# Reshaping a minibinder against single-stranded DNA-binding protein

The target is single-stranded DNA-binding protein, with this sequence: MARSINQVILLGRLTRDPEQRTTPSGRTVVSFSIAVDRAGQDDQADFFDVTAWEKLGELVMQYLSKGRRVLVQGRLRQDSWDDKETGKRRSRIEVTATDVTFLDAPSGDSANTTASRNTNTKQAETVADIDDKPIDLSEIPF

The starting minibinder has this sequence: HSEEEIRELMRQVRIQMRNLEYIIRELQEIRRENGGDPNAERAQRKVEAQYREYRRLLRRLERAQ

Predicted starting complex, target first:
Amino acid sequence: MARSINQVILLGRLTRDPEQRTTPSGRTVVSFSIAVDRAGQDDQADFFDVTAWEKLGELVMQYLSKGRRVLVQGRLRQDSWDDKETGKRRSRIEVTATDVTFLDAPSGDSANTTASRNTNTKQAETVADIDDKPIDLSEIPF
Amino acid sequence: HSEEEIRELMRQVRIQMRNLEYIIRELQEIRRENGGDPNAERAQRKVEAQYREYRRLLRRLERAQ
């Protein structure tokens, strides 16, 4: 039974256009970075690397560009490896997006409406019905 | 779980809830600036759902003390 919480919600702006690539296994993966302002008057921001897979990544490529506002929901992932040349342990933290909401879409809701009418939206609509209900976390023992 | 472990988890949940409150306020401001904004409204509903999940978790932790 899982005893951990790994959820992140970020509201911010893209620092550059998203980049798409294909893994050796043929999966689509899209990477982007968002600036999230710190509370305060120093105009400081934290920067988070975000990865979106498959259909979610395709939507990111379609609707996001540098400077656009976005709400990202996802999970932190830490990748770790040993540097073979130095022997030093290295790691990298990124966000794996599970949902993305486009805040600067033209004409209000038209971008989200278009995504809802996509043919893969019938599967996403079924998943969205499930996603409209909060995940039941009552089974997490504490 | 020890009482100390439960207290620490509750502290972390409260920190997350404060962050979500901040995000909700930002989304409300976006909606107000735009005279209504369906994208910001949708985003706010998603954040509020997560906030309610954390609130339920916090109440369970409070009962376990």

All structures and binding effects described here are computed predictions rather than measurements.

## Around the target's D99 and D104

What does P38H+K46S do to the starting binder? Predicted affinity falls, so the start remains the running best. Binder K46 forms a salt bridge with target D99 and a hydrogen bond with T101, while binder P38 has no regular partner. Short, uncharged serine probably cannot replace the lysine, but the variant has no reliable placement on the target, and either mutation could be responsible.

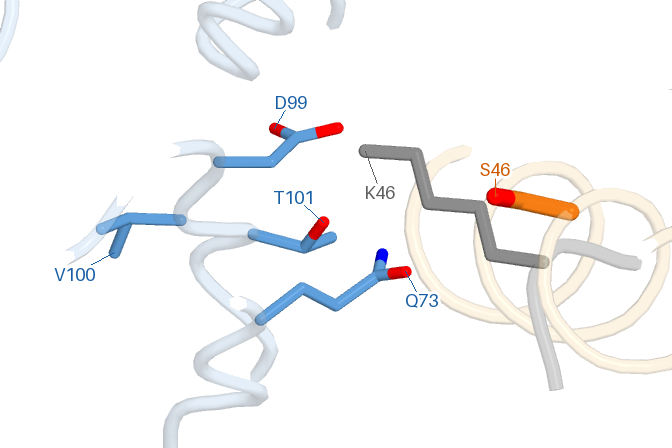
Binder K46S, with the old side chain in gray, the new one in orange, and target Q73, D99, V100 and T101 in blue. The close-ups each come from a single predicted structure, whose polar contacts are dashed; only those that persist from model to model count as bonds in the text.

How does N34R+A40V fare? It is predicted to be advantageous and becomes the running best. Binder N34 has no lasting contact, whereas the longer arginine forms a salt bridge with target D104 and hydrogen-bonds to the L103 backbone, despite the target's positive R69 nearby. Binder position 40 only grazes target L103 either way. As the binder shifts, its Q12 gains a hydrogen bond to the target's I5 backbone, and its L27 leaves target L103.

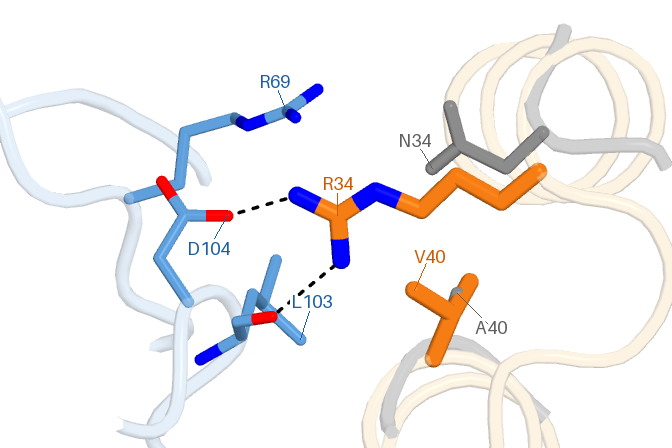
Binder N34R+A40V near target R69, L103 and D104, with the old binder overlaid on the new pose.

What happens with R34Y? Predicted binding is much weaker, and arginine stays. Tyrosine keeps neither the salt bridge to target D104 nor the bond to the L103 backbone. The binder moves, separating its Q12 from target I5 and its N39 from target L103. This single mutation suggests that arginine's charge and flexible reach matter here more than bulk.

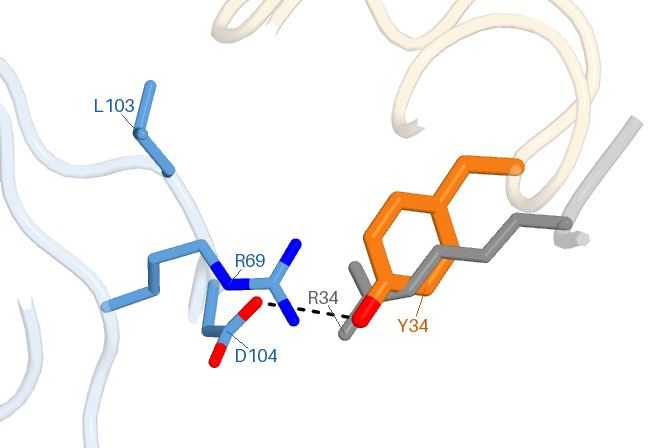
Binder R34Y beside target R69, L103 and D104.

## The target's N-terminus and the surface near L103

Where does E5V+Q12R+E33R+A43L lead? Predicted affinity falls sharply, and the set is dropped. In the running best, binder E5 is free of the target, Q12 bonds to the target's I5 backbone, and binder E33 brushes target R69. Binder A43 sits close to target L71, T101 and L103, where leucine might be crowded. The variant's placement is too uncertain to confirm this.

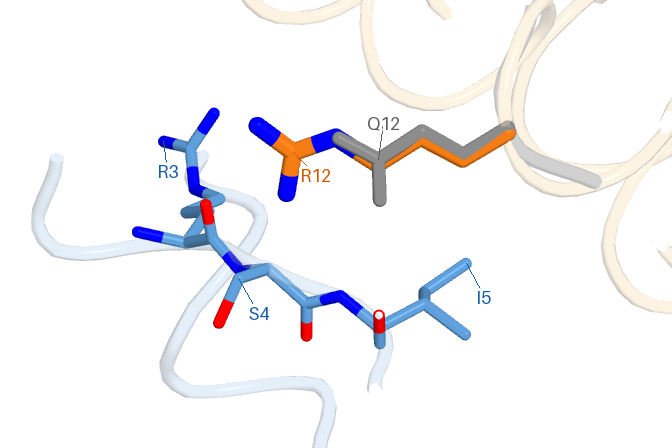
Binder Q12R near target R3, S4 and I5, with the variant overlaid on the earlier design's pose.

And E33Q+N39L+V40F+R56V? This round is predicted to be very damaging, leaving the running best in place. Binder N39 and V40 lie beside target L103, binder E33 skims target R69, and binder R56 has no regular partner. Leucine and phenylalanine may be too bulky together beside L103, though no dependable model of the complex emerges to show it.

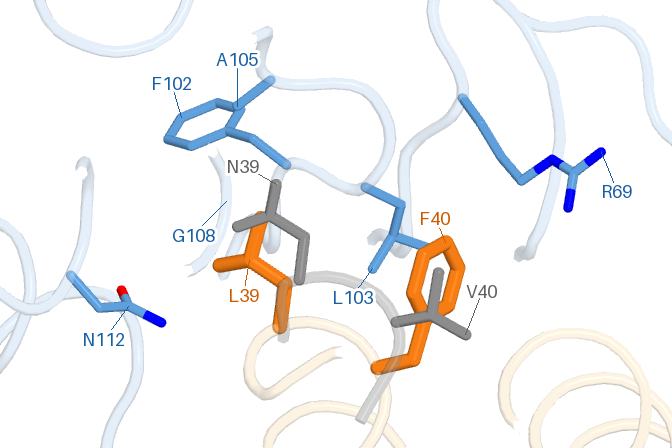
Binder N39L+V40F among target residues including R69, F102 and L103.

What comes of S2E+E5Y+N19E+Y22L? Predicted binding weakens greatly, and none of the mutations is kept. In a shifted pose, the binder's new Y5 rests on target A2, while its position 2 stays unengaged. The binder gives up N19's light touch on target I9, Y22's contact with target A39 and Q12's bond to target I5. The losses plausibly outweigh the gain.

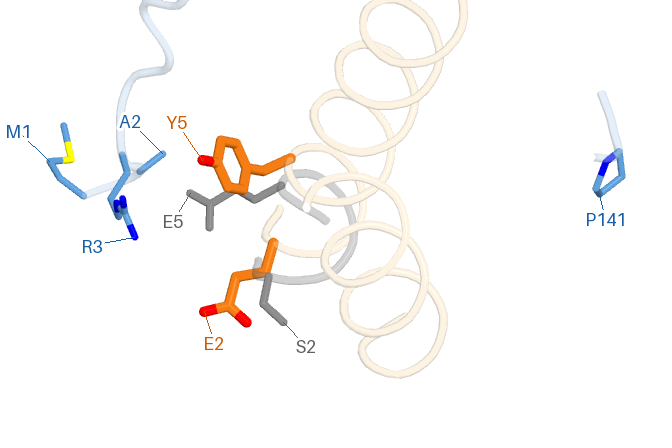
Binder E5Y+S2E with target M1, A2, R3 and P141.

How does the binder respond to Q16R+R52P? Predicted affinity falls, so the pair is discarded. Binder Q16 only brushes target I5 and Q7, whereas arginine settles against I5. Binder Y54 gains contact with target L137, but binder Q12 loses its backbone hydrogen bond. Position 52 has no lasting target contact either way, although proline could distort the binder's second helix.

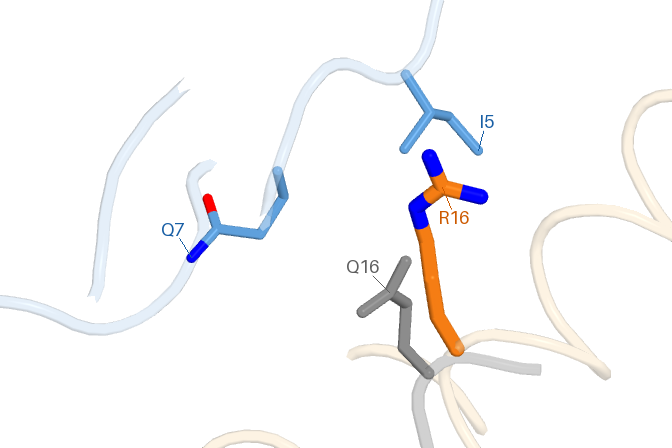
Binder Q16R beside target I5 and Q7.

What about R34V+N39Q+A43G+V47E? The combination is predicted to be severely damaging and is not kept. It removes binder R34's links to target L103 and D104, alters binder N39 beside L103, and puts helix-weakening glycine near target L71 and T101. It also introduces a charge where binder V47 meets the target's nonpolar L71. Any of these could hurt, and the variant cannot be placed reliably.

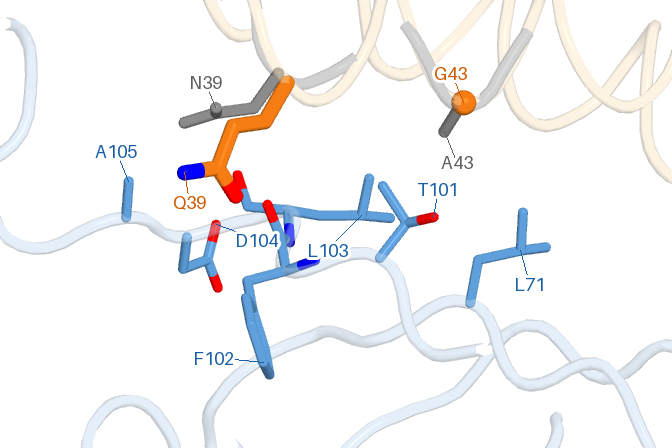
Binder N39Q+A43G near target L71, T101, F102 and L103, with the variant overlaid on the earlier design's pose.

What does Q12E do on its own? It is predicted to be tolerated, with no clear change, and the running best keeps glutamine. The hydrogen bond to the target's I5 backbone disappears, and binder Y54 no longer leans on target Q7. In the shifted pose, binder E21 and R25 meet target F142 and L137 respectively, and binder E48 bonds to the target's I135 backbone. These contacts may compensate.

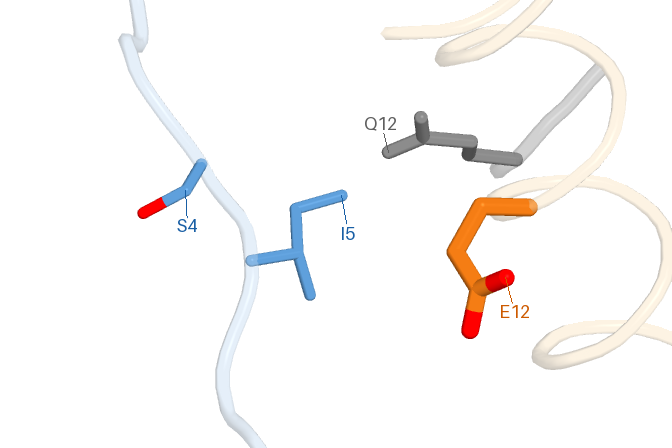
Binder Q12E beside target S4 and I5.

## The second helix and the target's tail

How does S2Y+D37L+N39D+L61D turn out? Predicted affinity drops steeply, and the set is left behind. Before mutation, binder S2 has no regular partner, binder D37 and N39 border target L103, and binder L61 rests on target I140. Aspartates at 39 and 61 would face nonpolar side chains, a possible cost that the uncertain model cannot confirm.

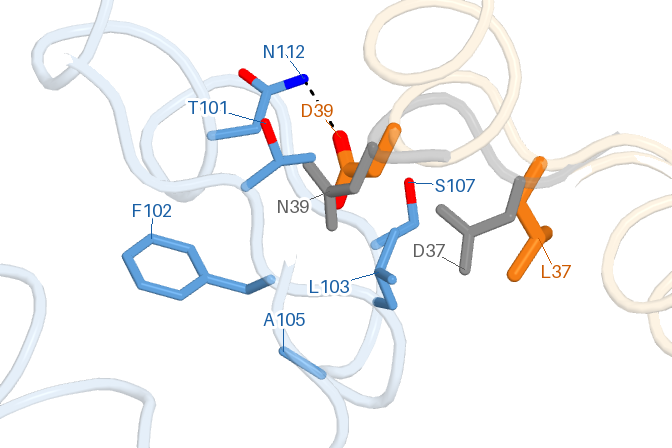
Binder N39D+D37L among target residues including T101, F102, L103 and N112.

What is the effect of S2M+R60I? Predicted binding is far weaker, so the running best stands. Binder S2 makes no lasting contact, and binder R60 only grazes target L137. The variant has no trustworthy placement, and those sparse contacts do not explain so large a loss.

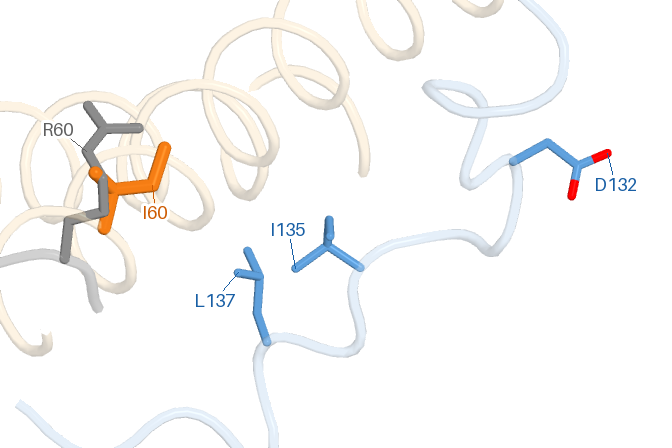
Binder R60I near target D132, I135 and L137.

What follows from R52Y+Y54N? The pair is predicted to be strongly damaging and is dropped. Binder Y54 both lies against target Q7 and hydrogen-bonds to it, while asparagine keeps only the bond. The new binder Y52 meets target I135, but the pose moves and binder Q12 loses its bond to target I5. The ring at 54 may matter, though this round does not isolate it.

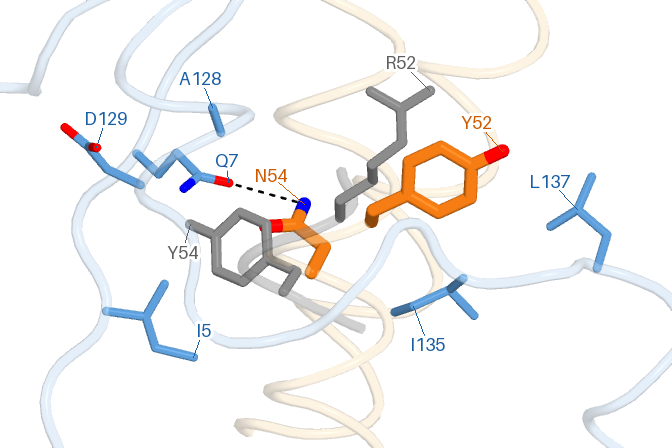
Binder Y54N+R52Y with target residues including I5, Q7, I135 and L137.

And V47R+R56Y? Predicted affinity falls a long way, and neither mutation is kept. Binder V47 sits against target L71, whereas binder R56 has no regular partner. The variant's placement is unreliable, but both charged replacements at 47 now appear in poor variants. That suggests a preference for nonpolar contact, although each comes with other mutations.

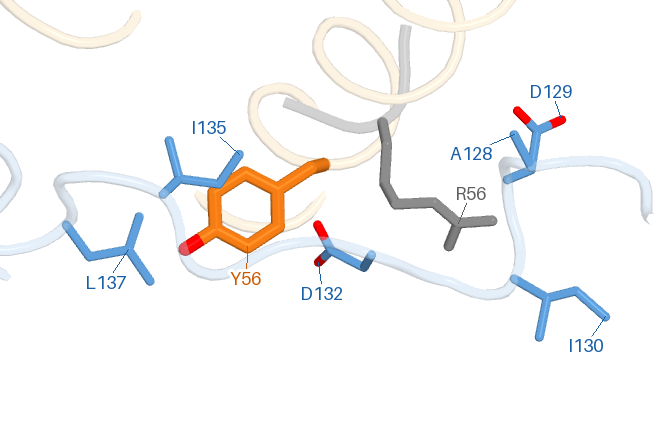
Binder R56Y near target D129, D132, I135 and L137, with the variant overlaid on the earlier design's pose.

## Beside the target's R69, K133 and I9

What does I30Y+D37R change? Predicted binding is about the same, so the running best is retained. Tyrosine preserves binder I30's contact with target R69 and adds a hydrogen bond to D104, while binder position 37 still skims target L103. As the pose shifts, binder N39 trades target L103 for a bond to the F102 backbone. Binder V40 settles against L103, but binder R34 loses its backbone bond there. The exchanges appear to cancel.

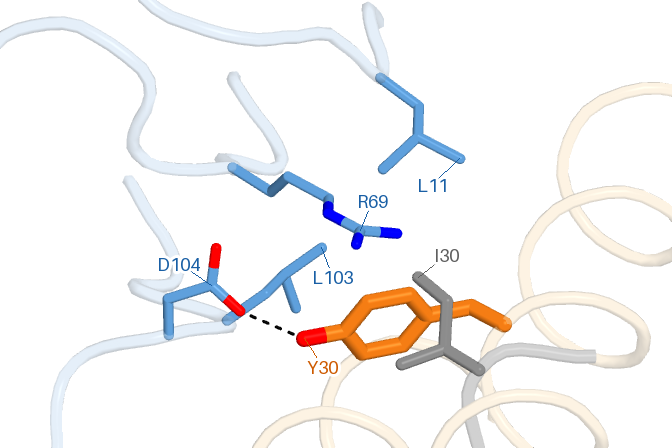
Binder I30Y among target L11, R69, L103 and D104.

How does E53N fare alone? Predicted affinity rises, making this the running best. Binder E53 lightly touches target K133, and asparagine has no lasting contact in this model, so the contacts do not explain the gain. One possibility is that removing a negative charge helps near the target's generally acidic tail.

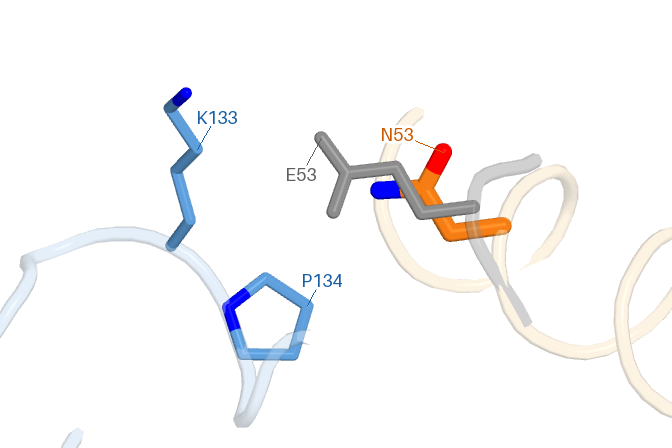
Binder E53N beside target K133 and P134.

What happens with I30L+A49R? Predicted binding is stronger, and both mutations carry forward. Leucine rests against target R69 as isoleucine does, and the previously unengaged binder position 49 now just reaches target E125. A better fit in the shifted pose or a weak charge attraction could contribute, but the two cannot be separated here.

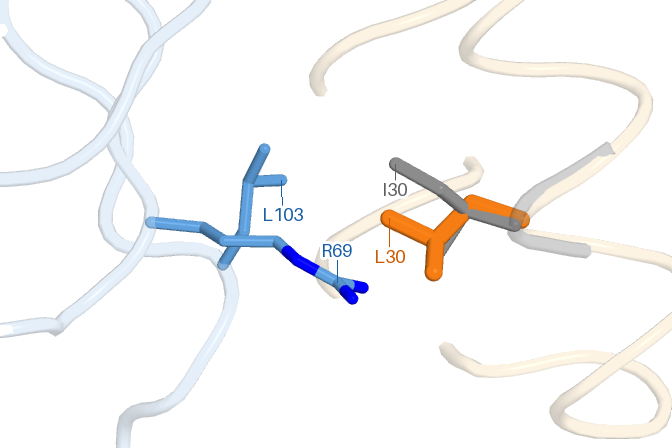
Binder I30L near target R69 and L103, with the old binder overlaid on the new pose.

Where does H1S+V13A+L20I+Q28E take the design? The set is predicted to be advantageous and joins the running best. Binder position 1 gives up faint contacts with target M1 and R3. Binder position 13 still brushes target I5, 20 still rests on target I9, and 28 remains unengaged. The pose moves, bringing binder L9 against target R3 and binder Q12 against target I5, while binder A43 leaves target T101. Closer packing along the target's N-terminus may explain the gain, with no single mutation earning the credit.

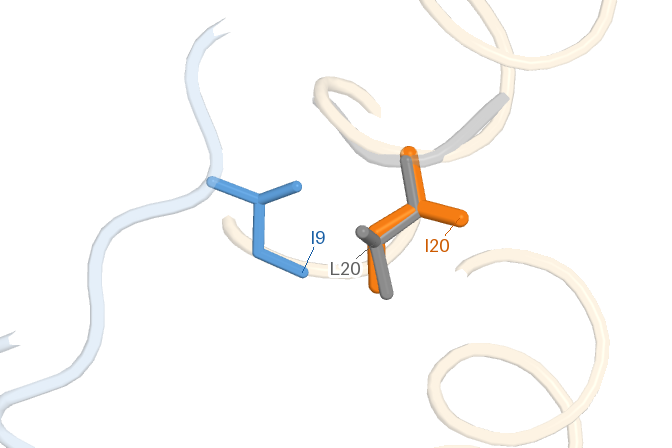
Binder L20I beside target I9, with the old binder overlaid on the new pose.

What does A13V+R34N, a return to two starting residues, do? Predicted affinity falls, so A13 and R34 stay. Binder position 13 grazes target I5 either way, although binder Q12 no longer lies against I5. Asparagine at 34 loses the salt bridge to target D104 and the bond to the L103 backbone. Together with R34Y, this points to arginine's loss as the likelier cause.

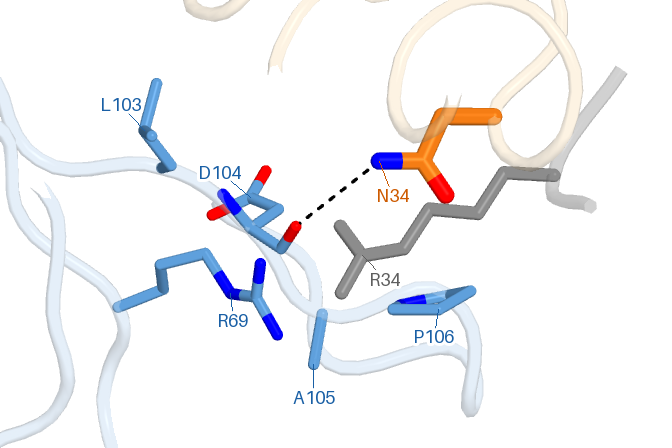
Binder R34N with target residues including R69, L103 and D104.

## The interface as a whole

The best design overall carries H1S+V13A+L20I+Q28E+I30L+N34R+A40V+A49R+E53N. Its predicted binding is far stronger than the start's, and its interface is modelled with confidence.

Its sequence is: SSEEEIRELMRQARIQMRNIEYIIRELEELRRERGGDPNVERAQRKVERQYRNYRRLLRRLERAQ

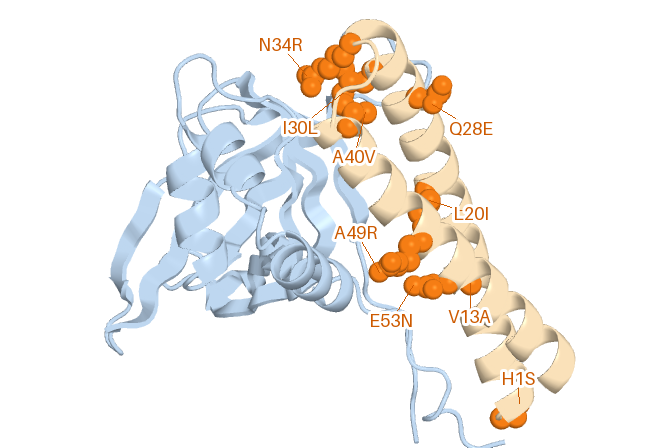
The whole final complex, with the target in pale blue, the binder in pale orange, and side chains that differ from the start as orange spheres.

The predictions favor a nonpolar center against the target's strands, with binder I20, I23 and L27 covering target I9 and L11, and binder V47 on target L71. Around it, binder L9 meets target R3 through I5, binder Y22 meets target A39, and binder L30 meets target R69. Binder L57 and R60 contact L137 in the target's tail, and binder I6 contacts target F142. Several of these roles rest on the modelled structure alone.

Polar side chains line this center. Binder Q12, Q16 and N19 hydrogen-bond to the backbone of target I5, Q7 and I9 respectively, while binder Q50 and the aromatic Y54 bond to target Q7. Long, positive side chains suit the target's aspartates, with binder K46 at D99 and binder R34 at D104. Single mutations give the clearest support to arginine at 34 and to neutral asparagine over glutamate at 53.

The predictions argue against giving up R34. More tentatively, because the mutations come in groups, they disfavor shortening binder K46, removing the rings at 22 and 54, crowding positions 40 and 43, charging the nonpolar positions 47 and 61, and putting proline or glycine inside the second helix.